Scientist: Two sequences to start with, each numbered sequentially along its own chain. The target is a Nif11 domain-containing protein from Desulfobacter: MTIQNAINFIRQAQHDNDFRSKLVKADTSQIRQEILDQNDLIFTPEEFEEAYSLTLFKCQHQENADALMAFRMWWIMLYRSPDSGVTSP
The binder is a nanobody, in its starting form: QVQLQESGGGLVQPGGSLRLSCAASGSSISSYILGWYRQAPGKQRELVAAITRSGRTDYADSVKGRFTISRDNAKNTVYLQMNSLKPEDTAVYYCTALYLMSGERYWGQGTQVTVSS

Predicted structure:
Amino acid sequence: MTIQNAINFIRQAQHDNDFRSKLVKADTSQIRQEILDQNDLIFTPEEFEEAYSLTLFKCQHQENADALMAFRMWWIMLYRSPDSGVTSP
Amino acid sequence: QVQLQESGGGLVQPGGSLRLSCAASGSSISSYILGWYRQAPGKQRELVAAITRSGRTDYADSVKGRFTISRDNAKNTVYLQMNSLKPEDTAVYYCTALYLMSGERYWGQGTQVTVSS
Repeated sequence: MTIQNAINFIRQAQHDNDFRSKLVKADTSQIRQEILDQNDLIFTPEEFEEAYSLTLFKCQHQENADALMAFRMWWIMLYRSPDSGVTSP
Repeated sequence: QVQLQESGGGLVQPGGSLRLSCAASGSSISSYILGWYRQAPGKQRELVAAITRSGRTDYADSVKGRFTISRDNAKNTVYLQMNSLKPEDTAVYYCTALYLMSGERYWGQGTQVTVSS
């Protein structure tokens, strides 16, 4: 687990539709984690936020910053999704 | 809001060293990602170095091993130690701070660094 893995994840997942599709199709967080592991992209939520902040700091154009902020929201919603569609009471 | 004031720029010979300082006021820097950008005449502004709230650093490839960013939250100051300076390091250096909770970015006025051959 490293911040560099999270940086690499952001870079790959922003621009790779097939990779995003595999992550969305994962039925559980464990399957999603296995997909990340197979790509050497293991990181913690804290490491993701650090990587996001560094990546955002490097954006010089508002368009790229807006896209990155939207990507962060997508990932947060995905990784916080309940397994099998269960919602909390 | 944070206000940023750079200092320490100047004229230096190739191979020399300079230490840039960026004094912050109006807010504690502990809540910000801090860094340095530079802009040479006729070029786009480019990242030099960044330091996160936890102290993790990132550098442009062109300065790795020669420049060191650091932060001193007690003095509300961020530093850029520049060693082994080259003529291509000549630029205006800008201190910048990013507040992650709002996404707002603040810039200093810039300080000139000139490395003459």

Scientist: Where does the binder sit on the target?

Colleague: On a mostly helical surface with two characters. One part is acidic, around the target's Glu46 and Glu50. The other is greasy, centred on Leu54, Leu56 and Phe57, with Cys59 and Gln60 in a loop beside it. In the starting model, the binder's CDR2 reaches the acidic part through Thr52 and Ser54, while CDR1, CDR3 and framework residues Tyr37 and Leu47 crowd around Phe57. Everything here, structures and outcomes alike, is computed; no assay has measured any binding.

Scientist: Take arginine 105 to glycine, in CDR3. Does this swap strengthen or weaken the complex with the target?

Colleague: Weakens it, by prediction, so the starting design stays the running best. Arg105 packs against the target's Phe57, and its side chain hydrogen-bonds to that residue's backbone. Glycine has no side chain to do either, which probably explains the loss. The model doesn't place Gly105 reliably.

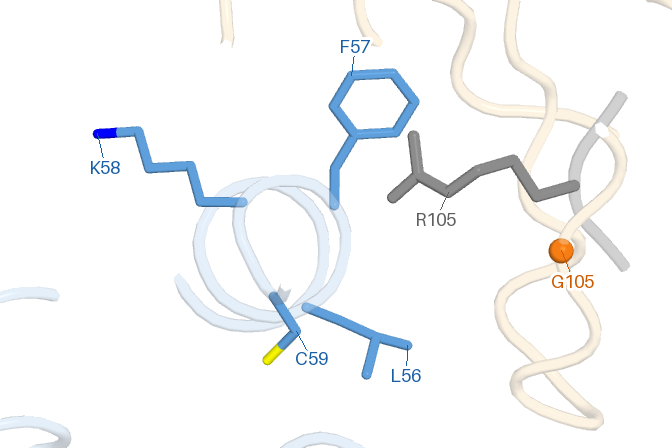
Close-up of arginine 105 to glycine, with the old side chain gray, the new one orange and the target's Leu56, Phe57, Lys58 and Cys59 blue. These views use one predicted model apiece and draw its polar contacts as dashes; some don't hold up in repeat predictions, and the text doesn't count them.

Scientist: Next, a mutant with two swaps: leucine 34 to isoleucine in CDR1 and leucine 98 to methionine in CDR3. Compared with the running best, has binding to the target improved?

Colleague: No, predicted binding is on a par, and the running best stays. Residue 34 only grazes the target's Phe57 before and after, and residue 98 lies against Leu56 and Phe57 either way. Nearby, the binder's Ile33 picks up contact with Leu54. Both swaps trade one greasy side chain for another, which likely explains the small effect.

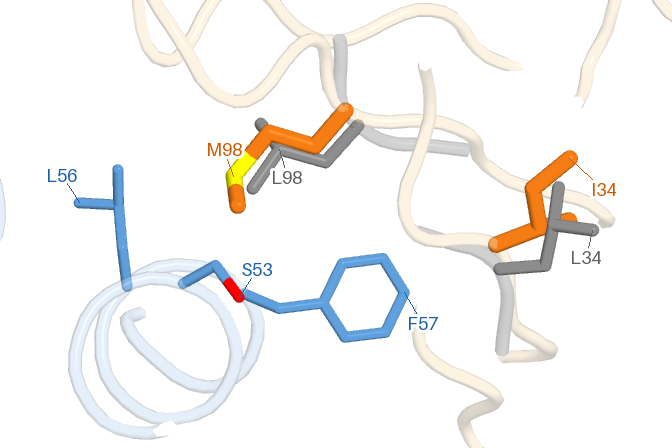
Close-up of leucine 34 to isoleucine and leucine 98 to methionine, with the target's Ser53, Leu56 and Phe57.

Scientist: Tell me what glycine 35 to alanine in CDR1, together with threonine 52 to glutamine in CDR2, does to affinity for the target.

Colleague: Lowers it, by prediction; the running best is unchanged. Thr52 hydrogen-bonds to the target's Glu50 and packs against Leu54, while Gly35 just brushes Phe57. Neither replacement is placed reliably. Both are larger than what they replace, so poor fit is a plausible reason, but the pair can't say which swap does the harm.

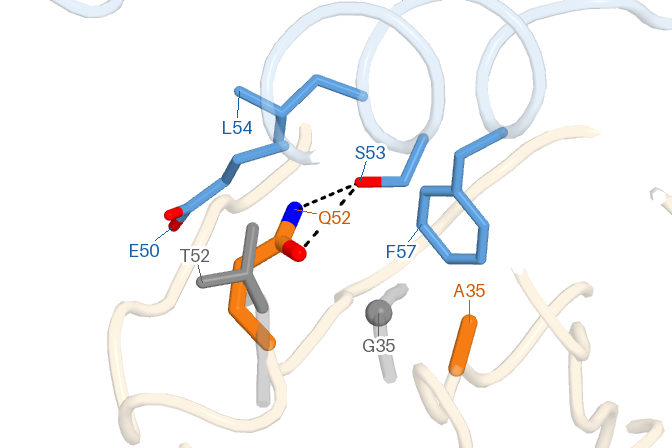
Close-up of glycine 35 to alanine and threonine 52 to glutamine, with the target's Glu50, Ser53, Leu54 and Phe57.

Scientist: Does serine 54 to arginine in CDR2, with serine 102 to threonine in CDR3, confer improved recognition of the target?

Colleague: Yes, predicted recognition improves, and this mutant becomes the running best. Ser54 has a hydrogen bond to the target's Glu50. Arg54 instead packs against Glu46 and Glu50 and forms a salt bridge with Glu46. A positive charge suits this acidic patch, which may account for much of the gain. Residue 102 goes from no steady contact to grazing Met69, so its share is unknown.

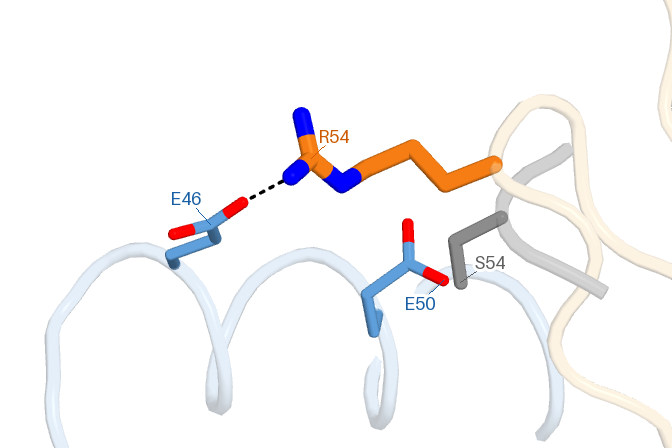
Close-up of serine 54 to arginine, with the target's Glu46 and Glu50.

Scientist: On that background, help me understand the effect of threonine 96 to arginine plus leucine 98 to methionine, both in CDR3, on how well the binder recognises the target.

Colleague: Recognition suffers, by prediction, and the running best holds. Thr96 packs against the target's Phe57, and Leu98 against Leu56 and Phe57; neither new side chain is placed with confidence. Arginine is long and charged, a doubtful match for a greasy surface. Methionine 98 makes little difference in the earlier pair, so suspicion falls on Arg96, without proof.

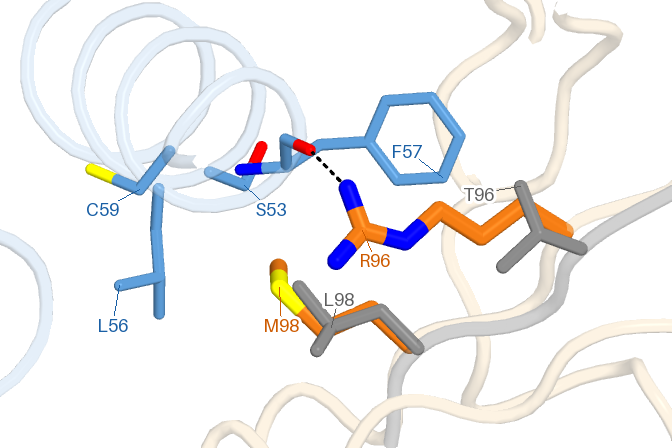
Close-up of threonine 96 to arginine and leucine 98 to methionine, with the target's Ser53, Leu56, Phe57 and Cys59.

Scientist: Does leucine 34 to valine, in CDR1, strengthen or weaken the complex?

Colleague: Neither, by prediction, so the running best stays. Residue 34 touches the target's Phe57 only lightly, as leucine or as valine. The binder's Leu100 loses its packing on Tyr52, with no visible cost. A greasy residue at the edge of the contact probably has little influence.

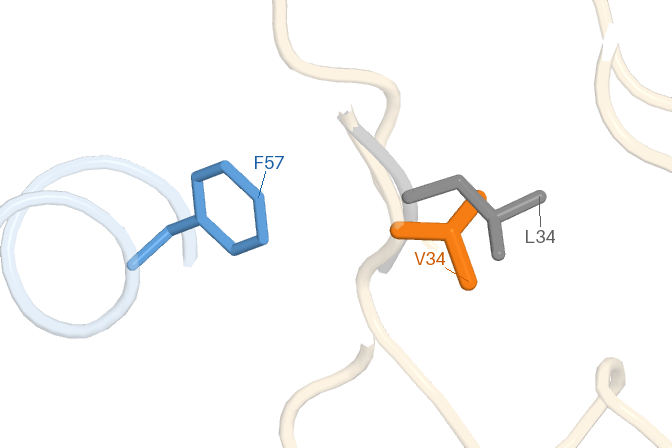
Close-up of leucine 34 to valine, with the target's Phe57.

Scientist: And isoleucine 33 to threonine, also in CDR1: compared with the running best, has binding improved?

Colleague: Yes, predicted binding improves, and Thr33 is carried forward. Ile33 packs against the target's Ser53 and Phe57; Thr33 keeps only Phe57. Leu100 also loses its contact with Tyr52, but Arg105 gains a side-chain hydrogen bond to the backbone of Leu56. That new bond may help, though the contacts don't fully explain the gain.

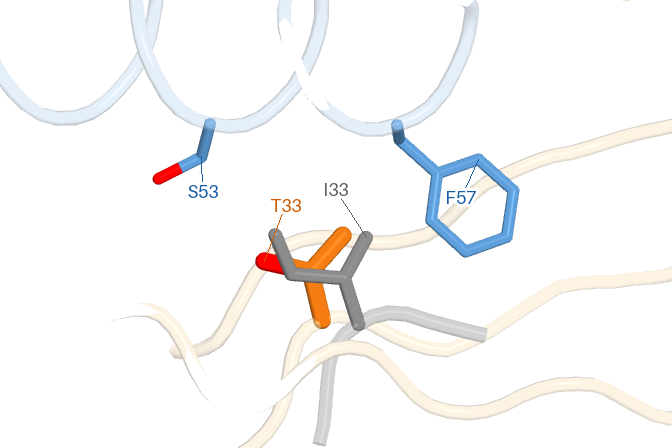
Close-up of isoleucine 33 to threonine, with the target's Ser53 and Phe57.

Scientist: Tell me what leucine 100 to proline, in CDR3, does to affinity for the target.

Colleague: Raises it, by a large predicted margin, and this mutant is the new running best. Leu100 packs against the target's Ser53. Pro100 keeps that, adds packing on Tyr52, and makes a hydrogen bond to Tyr52 through its own backbone. The neighbouring Met101 now reaches Arg72. Proline stiffens a chain, so a steadier loop is one possible reason.

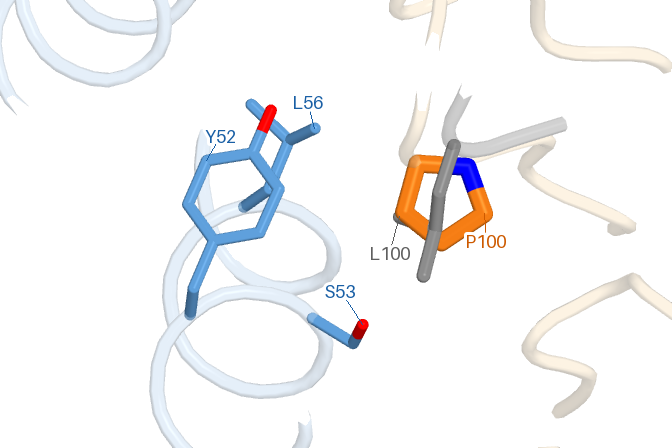
Close-up of leucine 100 to proline, with the target's Tyr52, Ser53 and Leu56.

Scientist: Does a double mutant, threonine 52 to tryptophan in CDR2 and arginine 105 to tryptophan in CDR3, confer improved recognition?

Colleague: No, predicted recognition worsens badly, and the running best stays. Thr52 hydrogen-bonds to the target's Glu50 and packs on Glu50 and Leu54. Arg105 packs on Phe57 and hydrogen-bonds to the backbones of Leu56 and Phe57. Neither tryptophan is placed reliably. They are bulky, and neither carries arginine's charge, so both sites may suffer, in unknown proportion.

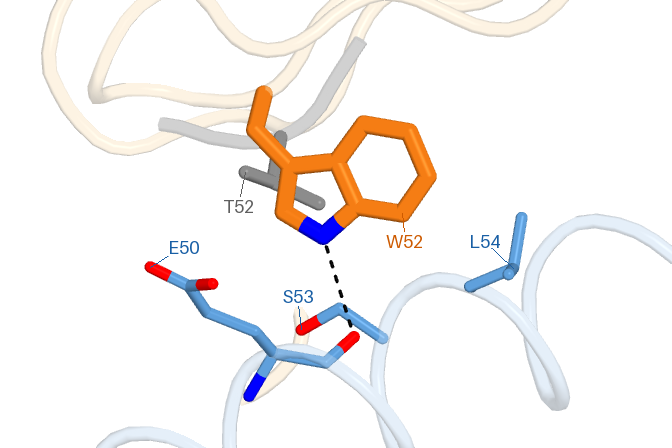
Close-up of threonine 52 to tryptophan, with the target's Glu50, Ser53 and Leu54.

Scientist: Back in CDR1, what is the effect of threonine 33 to serine on how well the binder recognises the target?

Colleague: Recognition suffers, by prediction, and Thr33 stays. Both residues pack against the target's Phe57, so the listed contacts don't separate them. Serine is one methyl group smaller and may cover the ring less well. Size isn't the whole rule, though, since threonine also beats the larger isoleucine.

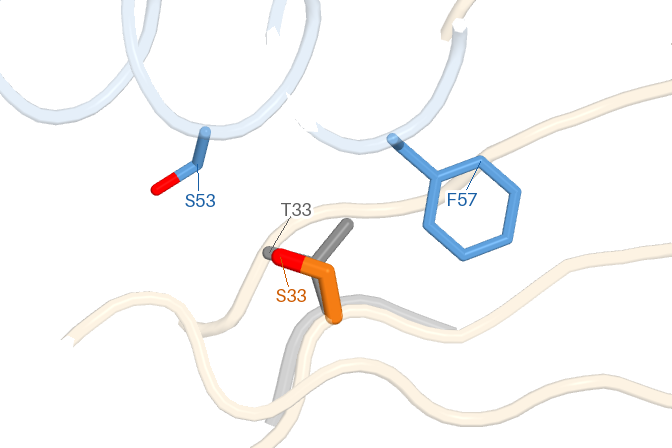
Close-up of threonine 33 to serine, with the target's Ser53 and Phe57.

Scientist: Does isoleucine 29 to valine in CDR1, with leucine 98 to glutamate in CDR3, strengthen or weaken the complex?

Colleague: Strengthens it, by prediction, and both swaps go into the running best. Glu98 keeps Leu98's packing on the target's Leu56 and Phe57 and adds a side-chain hydrogen bond to Phe57's backbone. Arg105 gains a hydrogen bond to Cys59's backbone but stops packing on Phe57. Residue 29 has no steady contact either way. The added polar contacts probably help, though the pair doesn't isolate Glu98.

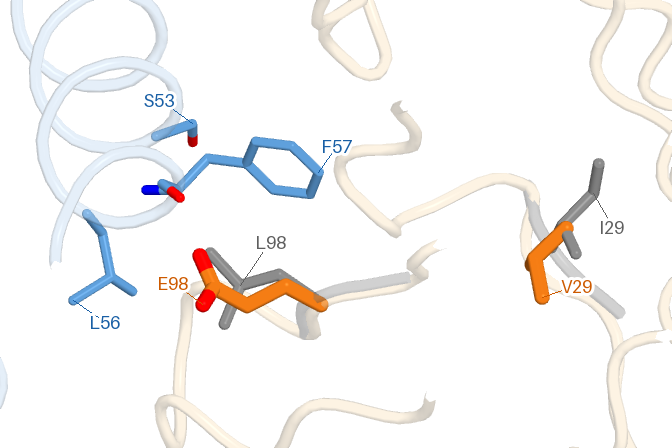
Close-up of isoleucine 29 to valine and leucine 98 to glutamate, with the target's Ser53, Leu56 and Phe57.

Scientist: Now glycine 103 to phenylalanine with arginine 105 to valine, both in CDR3. Has binding improved over the running best?

Colleague: No, predicted binding declines sharply, and the running best stands. Phe103 gains broad packing on the target's Leu56, Gln62, Ala65 and Met69, where Gly103 only brushes Leu56 and Met69. But Val105 touches nothing steadily, whereas Arg105 hydrogen-bonds to the backbones of Leu56, Phe57 and Cys59. Framework residues Tyr37 and Arg45 also lose their contacts with Gln60. Valine can't replace arginine's hydrogen bonds, a likely part of the loss.

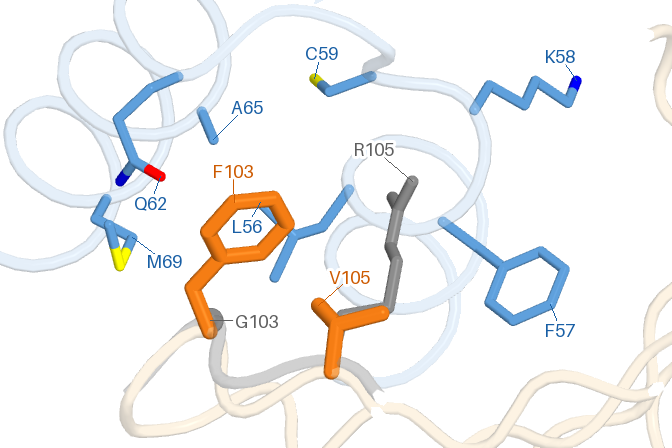
Close-up of glycine 103 to phenylalanine and arginine 105 to valine, with the target's Leu56, Phe57, Lys58, Cys59, Gln62, Ala65 and Met69.

Scientist: Tell me what arginine 53 to lysine in CDR2, plus threonine 96 to isoleucine in CDR3, does to affinity.

Colleague: Leaves it unchanged, by prediction, so the running best remains. Residue 53 grazes the target's Glu50 as arginine or lysine, and residue 96 packs on Phe57 as threonine or isoleucine. Lysine keeps the positive charge, and isoleucine is at home against an aromatic ring, which fits the flat result.

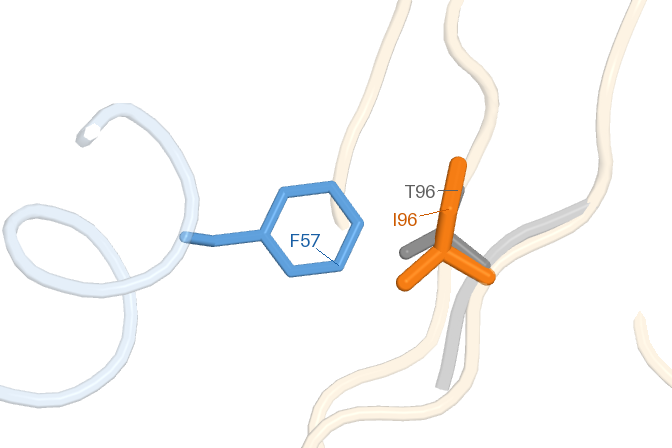
Close-up of threonine 96 to isoleucine, with the target's Phe57.

Scientist: Does glycine 55 to valine in CDR2, with glycine 103 to alanine in CDR3, confer improved recognition?

Colleague: No; predicted recognition is unaffected, and the running best stays. Val55 still only skims the target's Glu50, while Ala103 packs more firmly on Leu56 and Met69. Arg54 gains a hydrogen bond to Glu50 through its backbone, but Arg56 loses its salt bridge with that same glutamate. Gains and losses may simply offset.

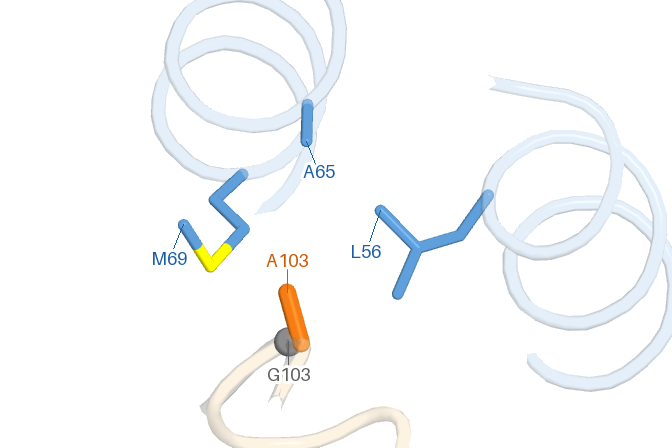
Close-up of glycine 103 to alanine, with the target's Leu56, Ala65 and Met69.

Scientist: What about arginine 53 to tyrosine, in CDR2, and its effect on how well the binder recognises the target?

Colleague: Recognition suffers, by prediction, and Arg53 stays. Its light touch on the target's Glu50 becomes an equally light one on Glu49. Meanwhile Arg56 loses its salt bridge with Glu46 and its packing on Glu50. Tyrosine removes a positive charge beside an acidic patch, a plausible reason, and one consistent with lysine being tolerated.

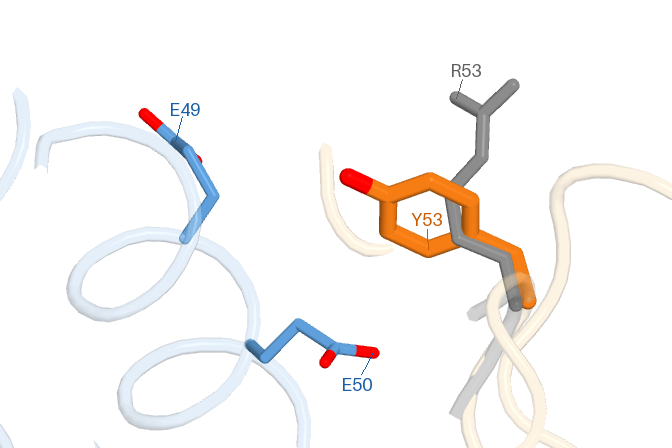
Close-up of arginine 53 to tyrosine, with the target's Glu49 and Glu50.

Scientist: Does threonine 33 to valine in CDR1, with glutamate 98 to methionine in CDR3, strengthen or weaken the complex?

Colleague: Weakens it, by prediction; the running best is kept. Val33 adds packing on the target's Ser53, and Met98 still covers Leu56 and Phe57 but loses Glu98's hydrogen bond to Phe57's backbone. Arg105 regains packing on Phe57 yet drops its bond to Cys59, Arg56 loses its salt bridge with Glu46, and Pro100 its packing on Tyr52. Fewer polar contacts probably matter, but the two swaps can't be separated.

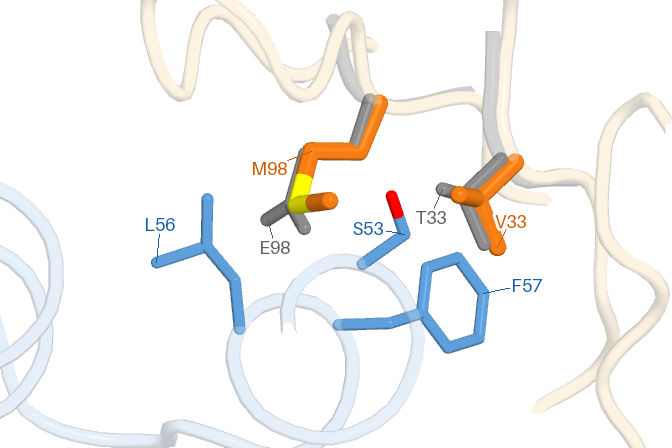
Close-up of threonine 33 to valine and glutamate 98 to methionine, with the target's Ser53, Leu56 and Phe57.

Scientist: And glycine 35 to phenylalanine, in CDR1: has binding improved over the running best?

Colleague: No, predicted binding declines badly, and Gly35 stays. Glycine just brushes the target's Phe57, and the model can't settle where Phe35 goes. A large ring replacing a single hydrogen probably has no room there.

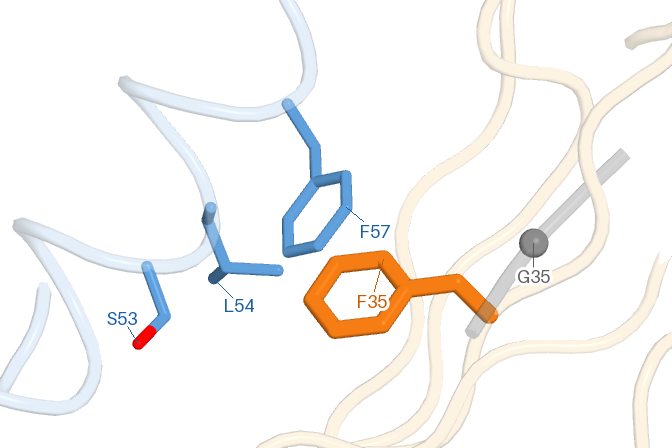
Close-up of glycine 35 to phenylalanine, with the target's Ser53, Leu54 and Phe57.

Scientist: Which design is the overall best, then?

Colleague: The mutant carrying valine 29, threonine 33, arginine 54, glutamate 98, proline 100 and threonine 102, predicted to bind far better than the starting design: QVQLQESGGGLVQPGGSLRLSCAASGSSVSSYTLGWYRQAPGKQRELVAAITRRGRTDYADSVKGRFTISRDNAKNTVYLQMNSLKPEDTAVYYCTAEYPMTGERYWGQGTQVTVSS

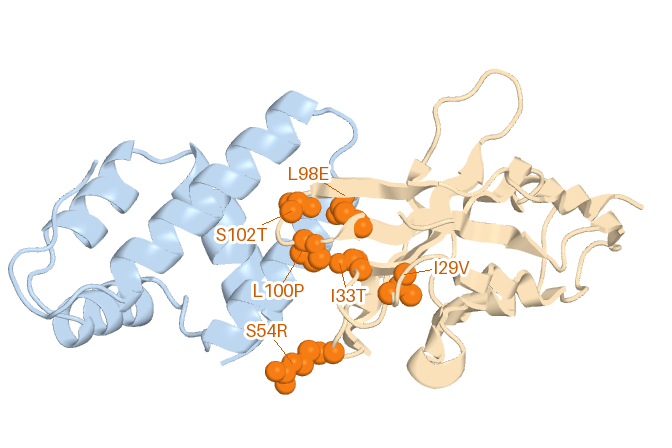
The whole final complex, target pale blue and binder pale orange, with the side chains that differ from the start as orange spheres.

Scientist: What does this target want from a binder?

Colleague: The predictions favor matching its two characters. Against the acidic patch, they favor positive charge in CDR2: Arg54 and Arg56 form salt bridges with the target's glutamates, and position 53 tolerates lysine but not tyrosine. Thr52 is best left alone, since both mutants that enlarge it fare worse, though each carries a second swap.

Around Phe57, they favor compact side chains that also offer polar contacts. Threonine is the best residue tried at 33. At 96, threonine and isoleucine look equivalent, while arginine is suspect. At 98, glutamate looks better than leucine or methionine, but always alongside another swap. Arg105 seems central: its side chain holds the backbones of Leu56, Phe57 and Cys59, and every mutant lacking it is predicted to be weaker, glycine on its own included. Pro100 gives the clearest single gain.

What to avoid is bulk at position 35, and trading Arg105's hydrogen bonds for greasy contact. Position 34 matters little among greasy residues. All of this remains a set of predictions to test.